Q: The target is a family 2 glycosyl transferase from Nocardiaceae.

Target sequence: MADRRPPEHVTVVIPVRNGLTYLREQLKALAAQDYSGDWDVIVSDNGSSDGLAEYLRSAEVPGGLDVNHVDSSAKAGATYARNVGVQAARGDFLAFTDSDDLVRTDWLRELVDTATTADLVTGTVDVSVINDPEVVEWRPMPAADAGWAVRDWYPAAIGTSMGVWRDVHDAIGGFDETYTHGGDDNDYAWRCQIAGYSLVHSPAAVVDYRLRDNYRDLWKQTYSYGRAAVTNYATYRPHGLSGYNHPWLLPFMILTLAVRNPLLPRSITRLSTGRWIFYTAHEAGKMRESIARRIMCV

Starting minibinder sequence: SEFKAILEDFVEIFNLLTDNILEFWDLQEKQGSNGGYRKKRKKKMKKLTKRSKRYAKELIKKLKKALKYMKENGLTIKDAFETLA

A: Every structure here, and every gain, loss or tie, is computed rather than measured.

Q: The first round changes binder tyrosine 37, which rests against target Ala146, to tryptophan. What happens?

A: Predicted binding is about the same. Trp37 only grazes target Ala149 and Arg151, and the larger ring seems to offer no net advantage. The starting design remains the template, the best design so far, on which each change is made.

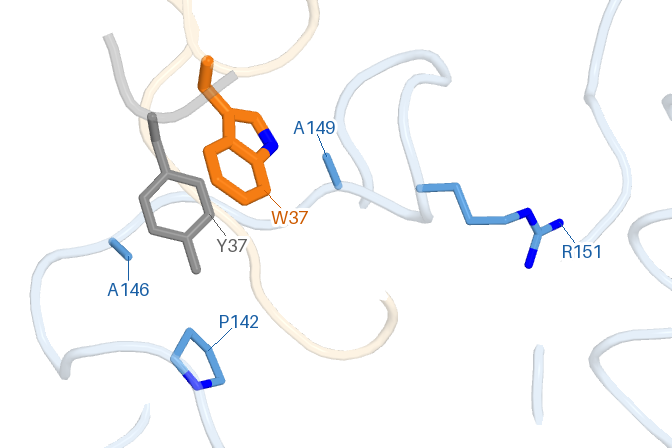
Tyrosine 37 to tryptophan, with the old side chain gray, the new one orange, and target Pro142, Ala146, Ala149 and Arg151 blue. Each close-up shows one of several predicted models, with close polar atoms joined by dashes; the text counts only contacts that most of the models share.

Q: What about isoleucine 21 to tyrosine with glycine 32 to isoleucine? Ile21 sits against target Phe252, Met253 and Thr256, while Gly32, in the binder's loop, brushes target Ala146, Gly147 and Ala149.

A: The pair comes out behind in the prediction. The binder shifts, Tyr21 lacks the contact with target Thr256, and Ile32 meets target Trp148, Ala149 and Pro155. Extra bulk at either position may disturb the fit.

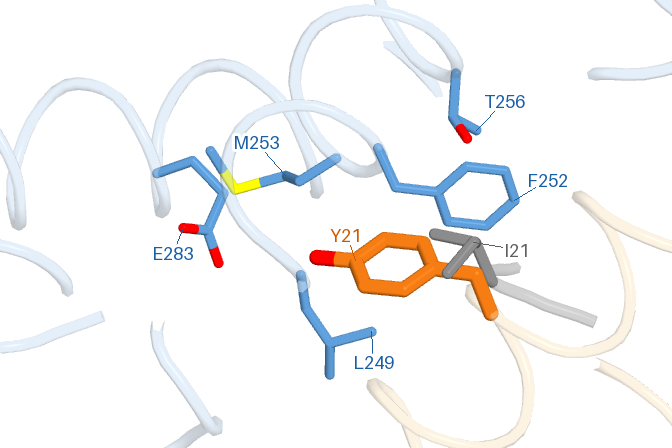
Isoleucine 21 to tyrosine, beside target Phe252, Met253 and Thr256.

Q: And leucine 22 and aspartate 26, both to proline? In the binder's first helix, Leu22 contacts target Thr256, Arg260, Leu271 and Tyr279, and Asp26 forms a salt bridge with target Arg275.

A: Predicted binding is much weaker. The binder cannot be placed reliably, so its new contacts are unknown. Proline lacks the backbone hydrogen that helical hydrogen bonding needs, and these two probably distort the helix.

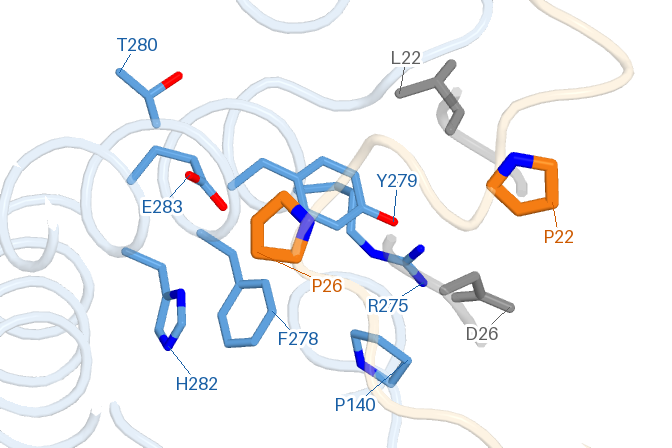
Leucine 22 and aspartate 26 to proline, overlaid on the template's pose near target Arg275, Phe278 and Tyr279.

Q: Next come threonine 18 to isoleucine and glycine 32 to serine. Gly32 skims a target loop, and Thr18, in the first helix, touches target Thr256 and hydrogen-bonds to Arg260.

A: Together they are expected to reduce affinity greatly, and no dependable bound arrangement emerges. Isoleucine cannot make threonine's hydrogen bond, which may matter, but the serine could also contribute.

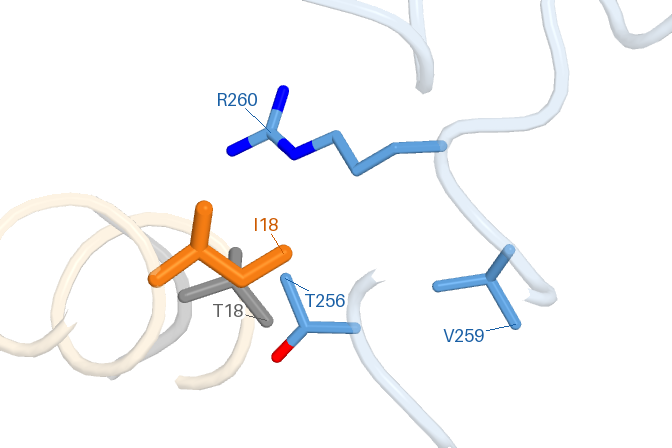
Threonine 18 to isoleucine, with target Thr256, Val259 and Arg260.

Q: What does threonine 18 to arginine do alone, at that same spot by target Thr256 and Arg260?

A: The modelled interaction gets far weaker, again without a trustworthy placement. A long, positive side chain plausibly crowds the site and repels target Arg260.

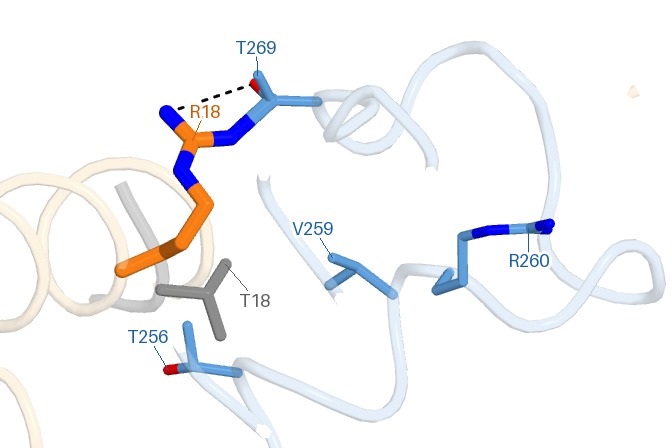
Threonine 18 to arginine, with target Thr256, Val259, Arg260 and Thr269.

Q: How about tryptophan 25 to glycine? From the first helix, Trp25 lies against target Met253, Thr256, Leu257, Tyr279 and Glu283, and hydrogen-bonds to that glutamate.

A: Predicted binding is weaker. Gly25 makes no lasting contact and the binder moves. Removing the ring probably leaves a largely hydrophobic pocket empty, and glycine may also loosen the helix.

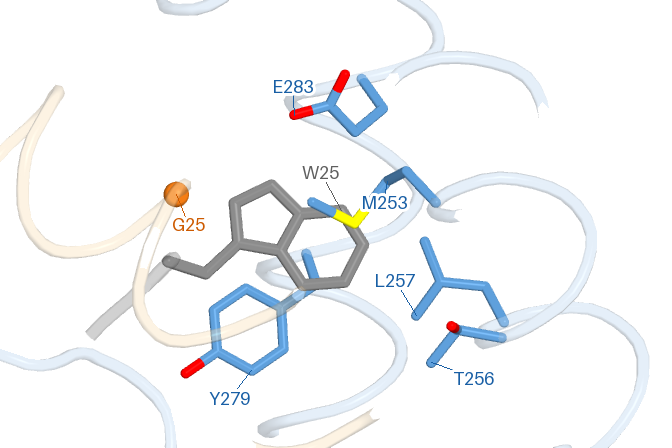
Tryptophan 25 to glycine, among target Met253, Thr256, Leu257, Tyr279 and Glu283.

Q: In the binder's second helix, Arg41 forms a salt bridge with target Asp152. What follows from arginine 41 to tyrosine?

A: It comes out far ahead in the prediction and becomes the template. Tyr41 only brushes target Arg151, so its own contacts do not explain the gain. Elsewhere, binder Asn34 gains a hydrogen bond to target His201, binder Tyr37 reaches target Ala143, and binder Gln31 moves its hydrogen bond from the target's Arg151 backbone to that of Val150. The surrounding region may simply settle better.

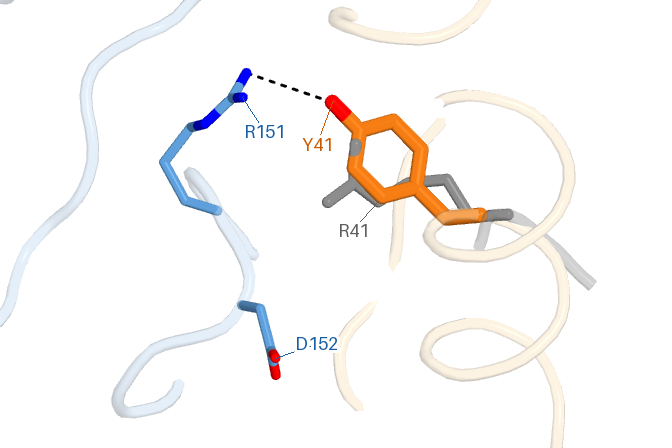
Arginine 41 to tyrosine, near target Arg151 and Asp152.

Q: Then leucine 22 to isoleucine with asparagine 34 to aspartate? Leu22 now touches target Thr256, Leu271 and Tyr279. The binder loop's Asn34 hydrogen-bonds to target His201 and the backbone of Asp145 and Ala146.

A: The prediction is essentially level, so the template stays. Ile22, similarly hydrophobic, keeps the same partners. Asp34 holds on to target Ala146 but loses the other bonds, while binder Phe24 picks up target Tyr244, perhaps compensating.

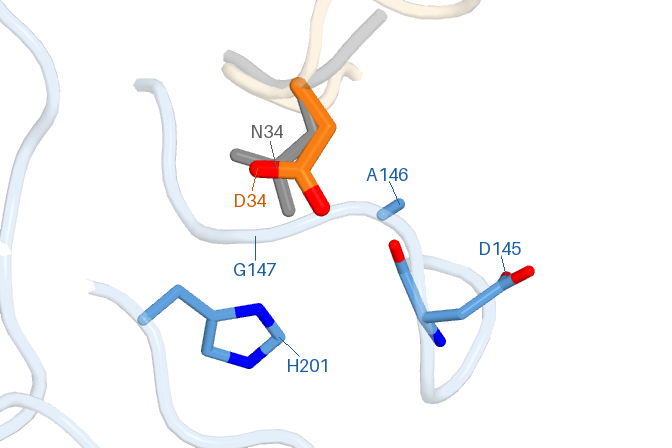
Asparagine 34 to aspartate, with target Asp145, Ala146, Gly147 and His201.

Q: What of phenylalanine 14 to leucine and serine 52 to alanine? Phe14, in the first helix, leans on target Leu255 and Val259. Ser52, in the second, lightly touches target Trp248 and Leu249.

A: Predicted binding is stronger, and both changes join the template. Leu14 keeps only target Leu255, and Ala52 has the same faint contacts as serine, so the contacts offer no clear explanation. Both new residues favor helices and may steady the binder, though neither can be credited alone.

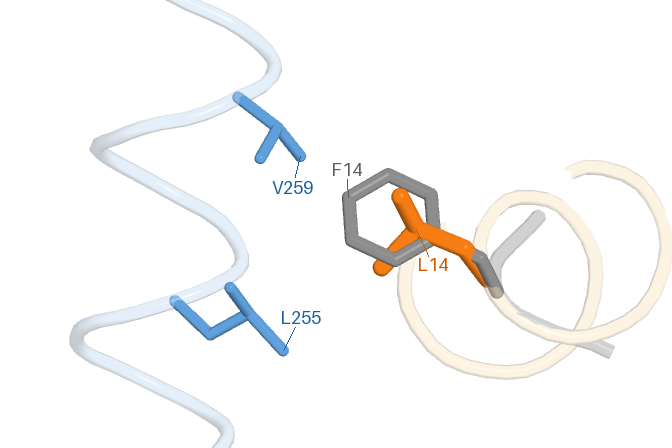
Phenylalanine 14 to leucine, beside target Leu255 and Val259.

Q: Now tryptophan 25 to histidine and lysine 42 to leucine. Trp25 fills its pocket, while Lys42, in the second helix, makes a salt bridge with target Asp152.

A: This variant falls far behind in the prediction. The binder shifts, with His25 retaining the hydrogen bond to target Glu283 but losing Thr256 and Leu257, and Leu42 finding no steady partner. Poorer pocket filling and the lost charge pair could both contribute.

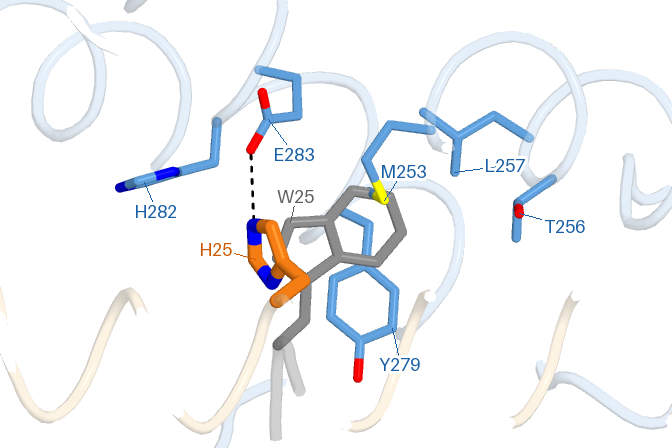
Tryptophan 25 to histidine, among target Met253, Leu257, Tyr279 and Glu283.

Q: Suppose the pocket change is tryptophan 25 to isoleucine, alongside glutamine 31 to tyrosine? Gln31, in the binder loop, touches target Ala149 and Val150 and bonds to the latter's backbone.

A: A large drop in affinity is expected. In a shifted pose, Ile25 meets target Leu249, Met253 and Tyr279, and Tyr31 has no stable contact. The short, branched isoleucine may reach too little of the pocket, and losing the loop's hydrogen bond may add to the cost.

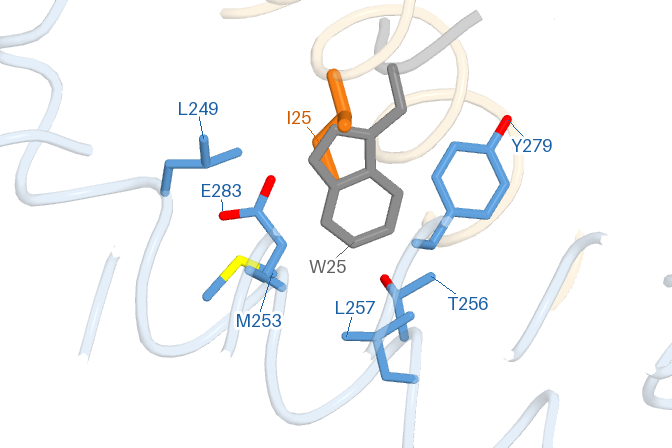
Tryptophan 25 to isoleucine, among target Leu249, Met253, Leu257 and Tyr279.

Q: And tryptophan 25 to methionine by itself, in that same pocket?

A: Predicted binding is roughly unchanged, and the template keeps tryptophan. Met25 contacts target Met253, Leu257 and Tyr279 with no bond to Glu283. This suggests that hydrophobic reach into the pocket matters more than the hydrogen bond.

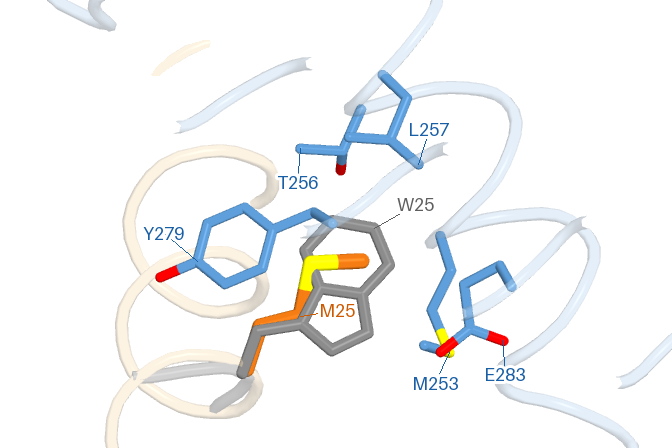
Tryptophan 25 to methionine, among target Met253, Leu257, Tyr279 and Glu283.

Q: How do leucine 14 to proline and glutamate 29 to aspartate fare? Leu14 touches target Leu255, and Glu29, late in the first helix, lies against target Pro140 and Phe278.

A: The modelled interaction gets much weaker. Asp29 keeps those partners, but Pro14 loses its hold, the binder moves, and binder Asp26 loses its salt bridge to target Arg275. Proline disrupting the helix is the likelier cause, although the pairing leaves that open.

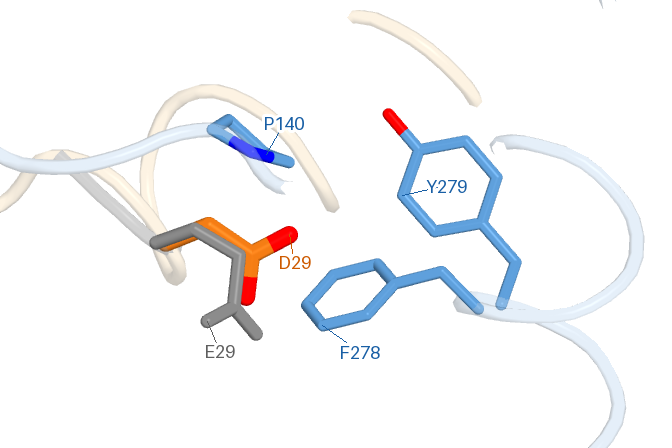
Glutamate 29 to aspartate, with target Pro140, Phe278 and Tyr279.

Q: What about tryptophan 25 to aspartate with glycine 32 to glutamine? These replace the ring in the pocket and the light touch on target Ala146, Gly147 and Ala149.

A: They are expected to reduce affinity sharply. The pose changes, Gln32 meets target Trp148, and Asp25 keeps only target Met253 while lying close to the likewise negative Glu283. Repulsion and lost hydrophobic contact probably hurt, and the glutamine may too.

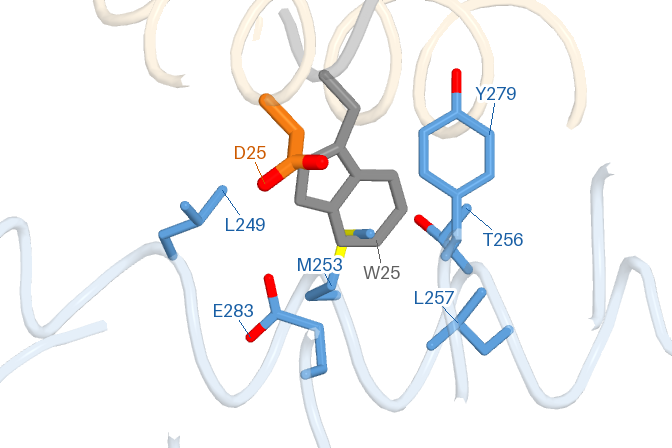
Tryptophan 25 to aspartate, among target Met253, Leu257, Tyr279 and Glu283.

Q: Next are glutamine 28 and glycine 32, both to isoleucine. Gln28, in the first helix, hydrogen-bonds to target Asn245, and Gly32 sits by the target loop as before.

A: Predicted binding is far weaker. Both isoleucines make only glancing contacts, the bond to target Asn245 disappears, and binder Gln31 and Ser33 lose hydrogen bonds to the target's backbone. The binder loop may need glycine's flexibility, but that cannot be separated from the loss of Gln28.

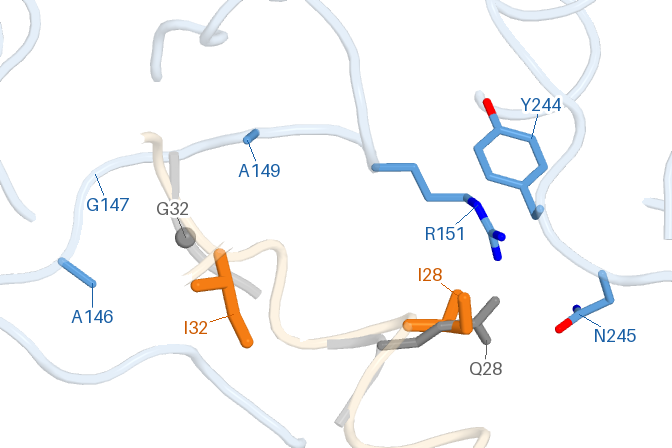
Glutamine 28 and glycine 32 to isoleucine, near target Gly147, Ala149, Arg151, Tyr244 and Asn245.

Q: And threonine 18 to glutamate with glutamine 31 to phenylalanine? Thr18 touches target Thr256 and Val259 and bonds to Arg260, while Gln31 bonds to the backbone of target Val150.

A: The prediction puts this pair behind the template. Glu18 gains a salt bridge with target Arg260, but binder Asn15 and Leu22 lose their contacts with that arginine. Phe31 rests on target Arg151 and Asp152 without the backbone bond. The new charge pair apparently fails to offset these losses.

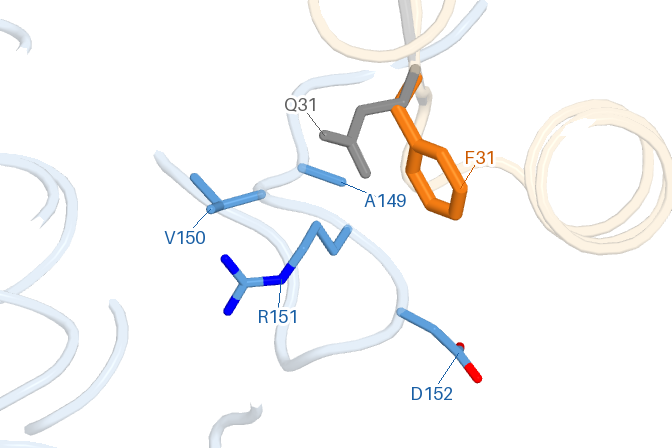
Glutamine 31 to phenylalanine, with target Ala149, Val150, Arg151 and Asp152.

Q: What does glutamate 29 to threonine do, where the glutamate lies against target Pro140 and Phe278?

A: Expected affinity holds about steady, and the template stays. Thr29 touches the same residues, suggesting that this contact needs no negative charge.

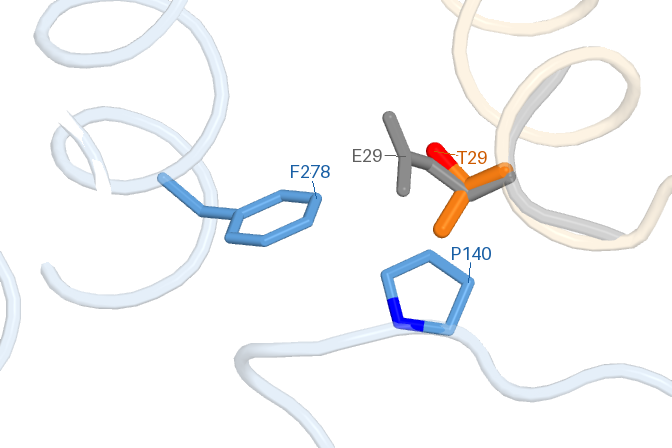
Glutamate 29 to threonine, beside target Pro140 and Phe278.

Q: Which design is best overall?

A: The template carrying arginine 41 to tyrosine, phenylalanine 14 to leucine and serine 52 to alanine. Its predicted binding is far stronger than the starting design's, and its interface is modelled with confidence.

Final sequence: SEFKAILEDFVEILNLLTDNILEFWDLQEKQGSNGGYRKKYKKKMKKLTKRAKRYAKELIKKLKKALKYMKENGLTIKDAFETLA

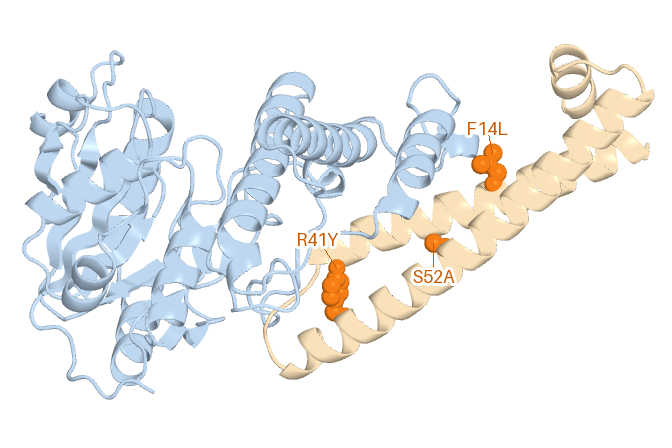
The final complex, with the target pale blue, the binder pale orange and side chains that differ from the start as orange spheres.

Q: So what does this target want from a binder?

A: The predictions favor an unbroken helix with a hydrophobic face, here Leu14, Leu17, Ile21, Leu22, Phe24 and Trp25, covering the target's helices around Phe252, Met253, Thr256 and Tyr279. Binder position 25 does best with a long hydrophobic side chain, tryptophan or methionine. Position 22 appears to accept isoleucine, and 29 accepts threonine.

Polar contacts border that face: the binder's small Thr18 bonds to target Arg260, its acidic Asp19 and Asp26 pair with target arginines, and its Gln28 bonds to target Asn245. The binder loop follows the target's backbone through Gln31, Ser33 and Asn34, while binder Arg38 and Lys42 supply positive charge for target Asp152. The predictions also favor tyrosine over arginine at binder position 41, despite the lost salt bridge, and Leu14 together with Ala52.

In the binder, they disfavor arginine at 18 and glycine at 25. On the less certain evidence of paired changes, they also argue against proline in the first helix, histidine, isoleucine or aspartate at 25, aromatic rings at 31, and replacing Gly32.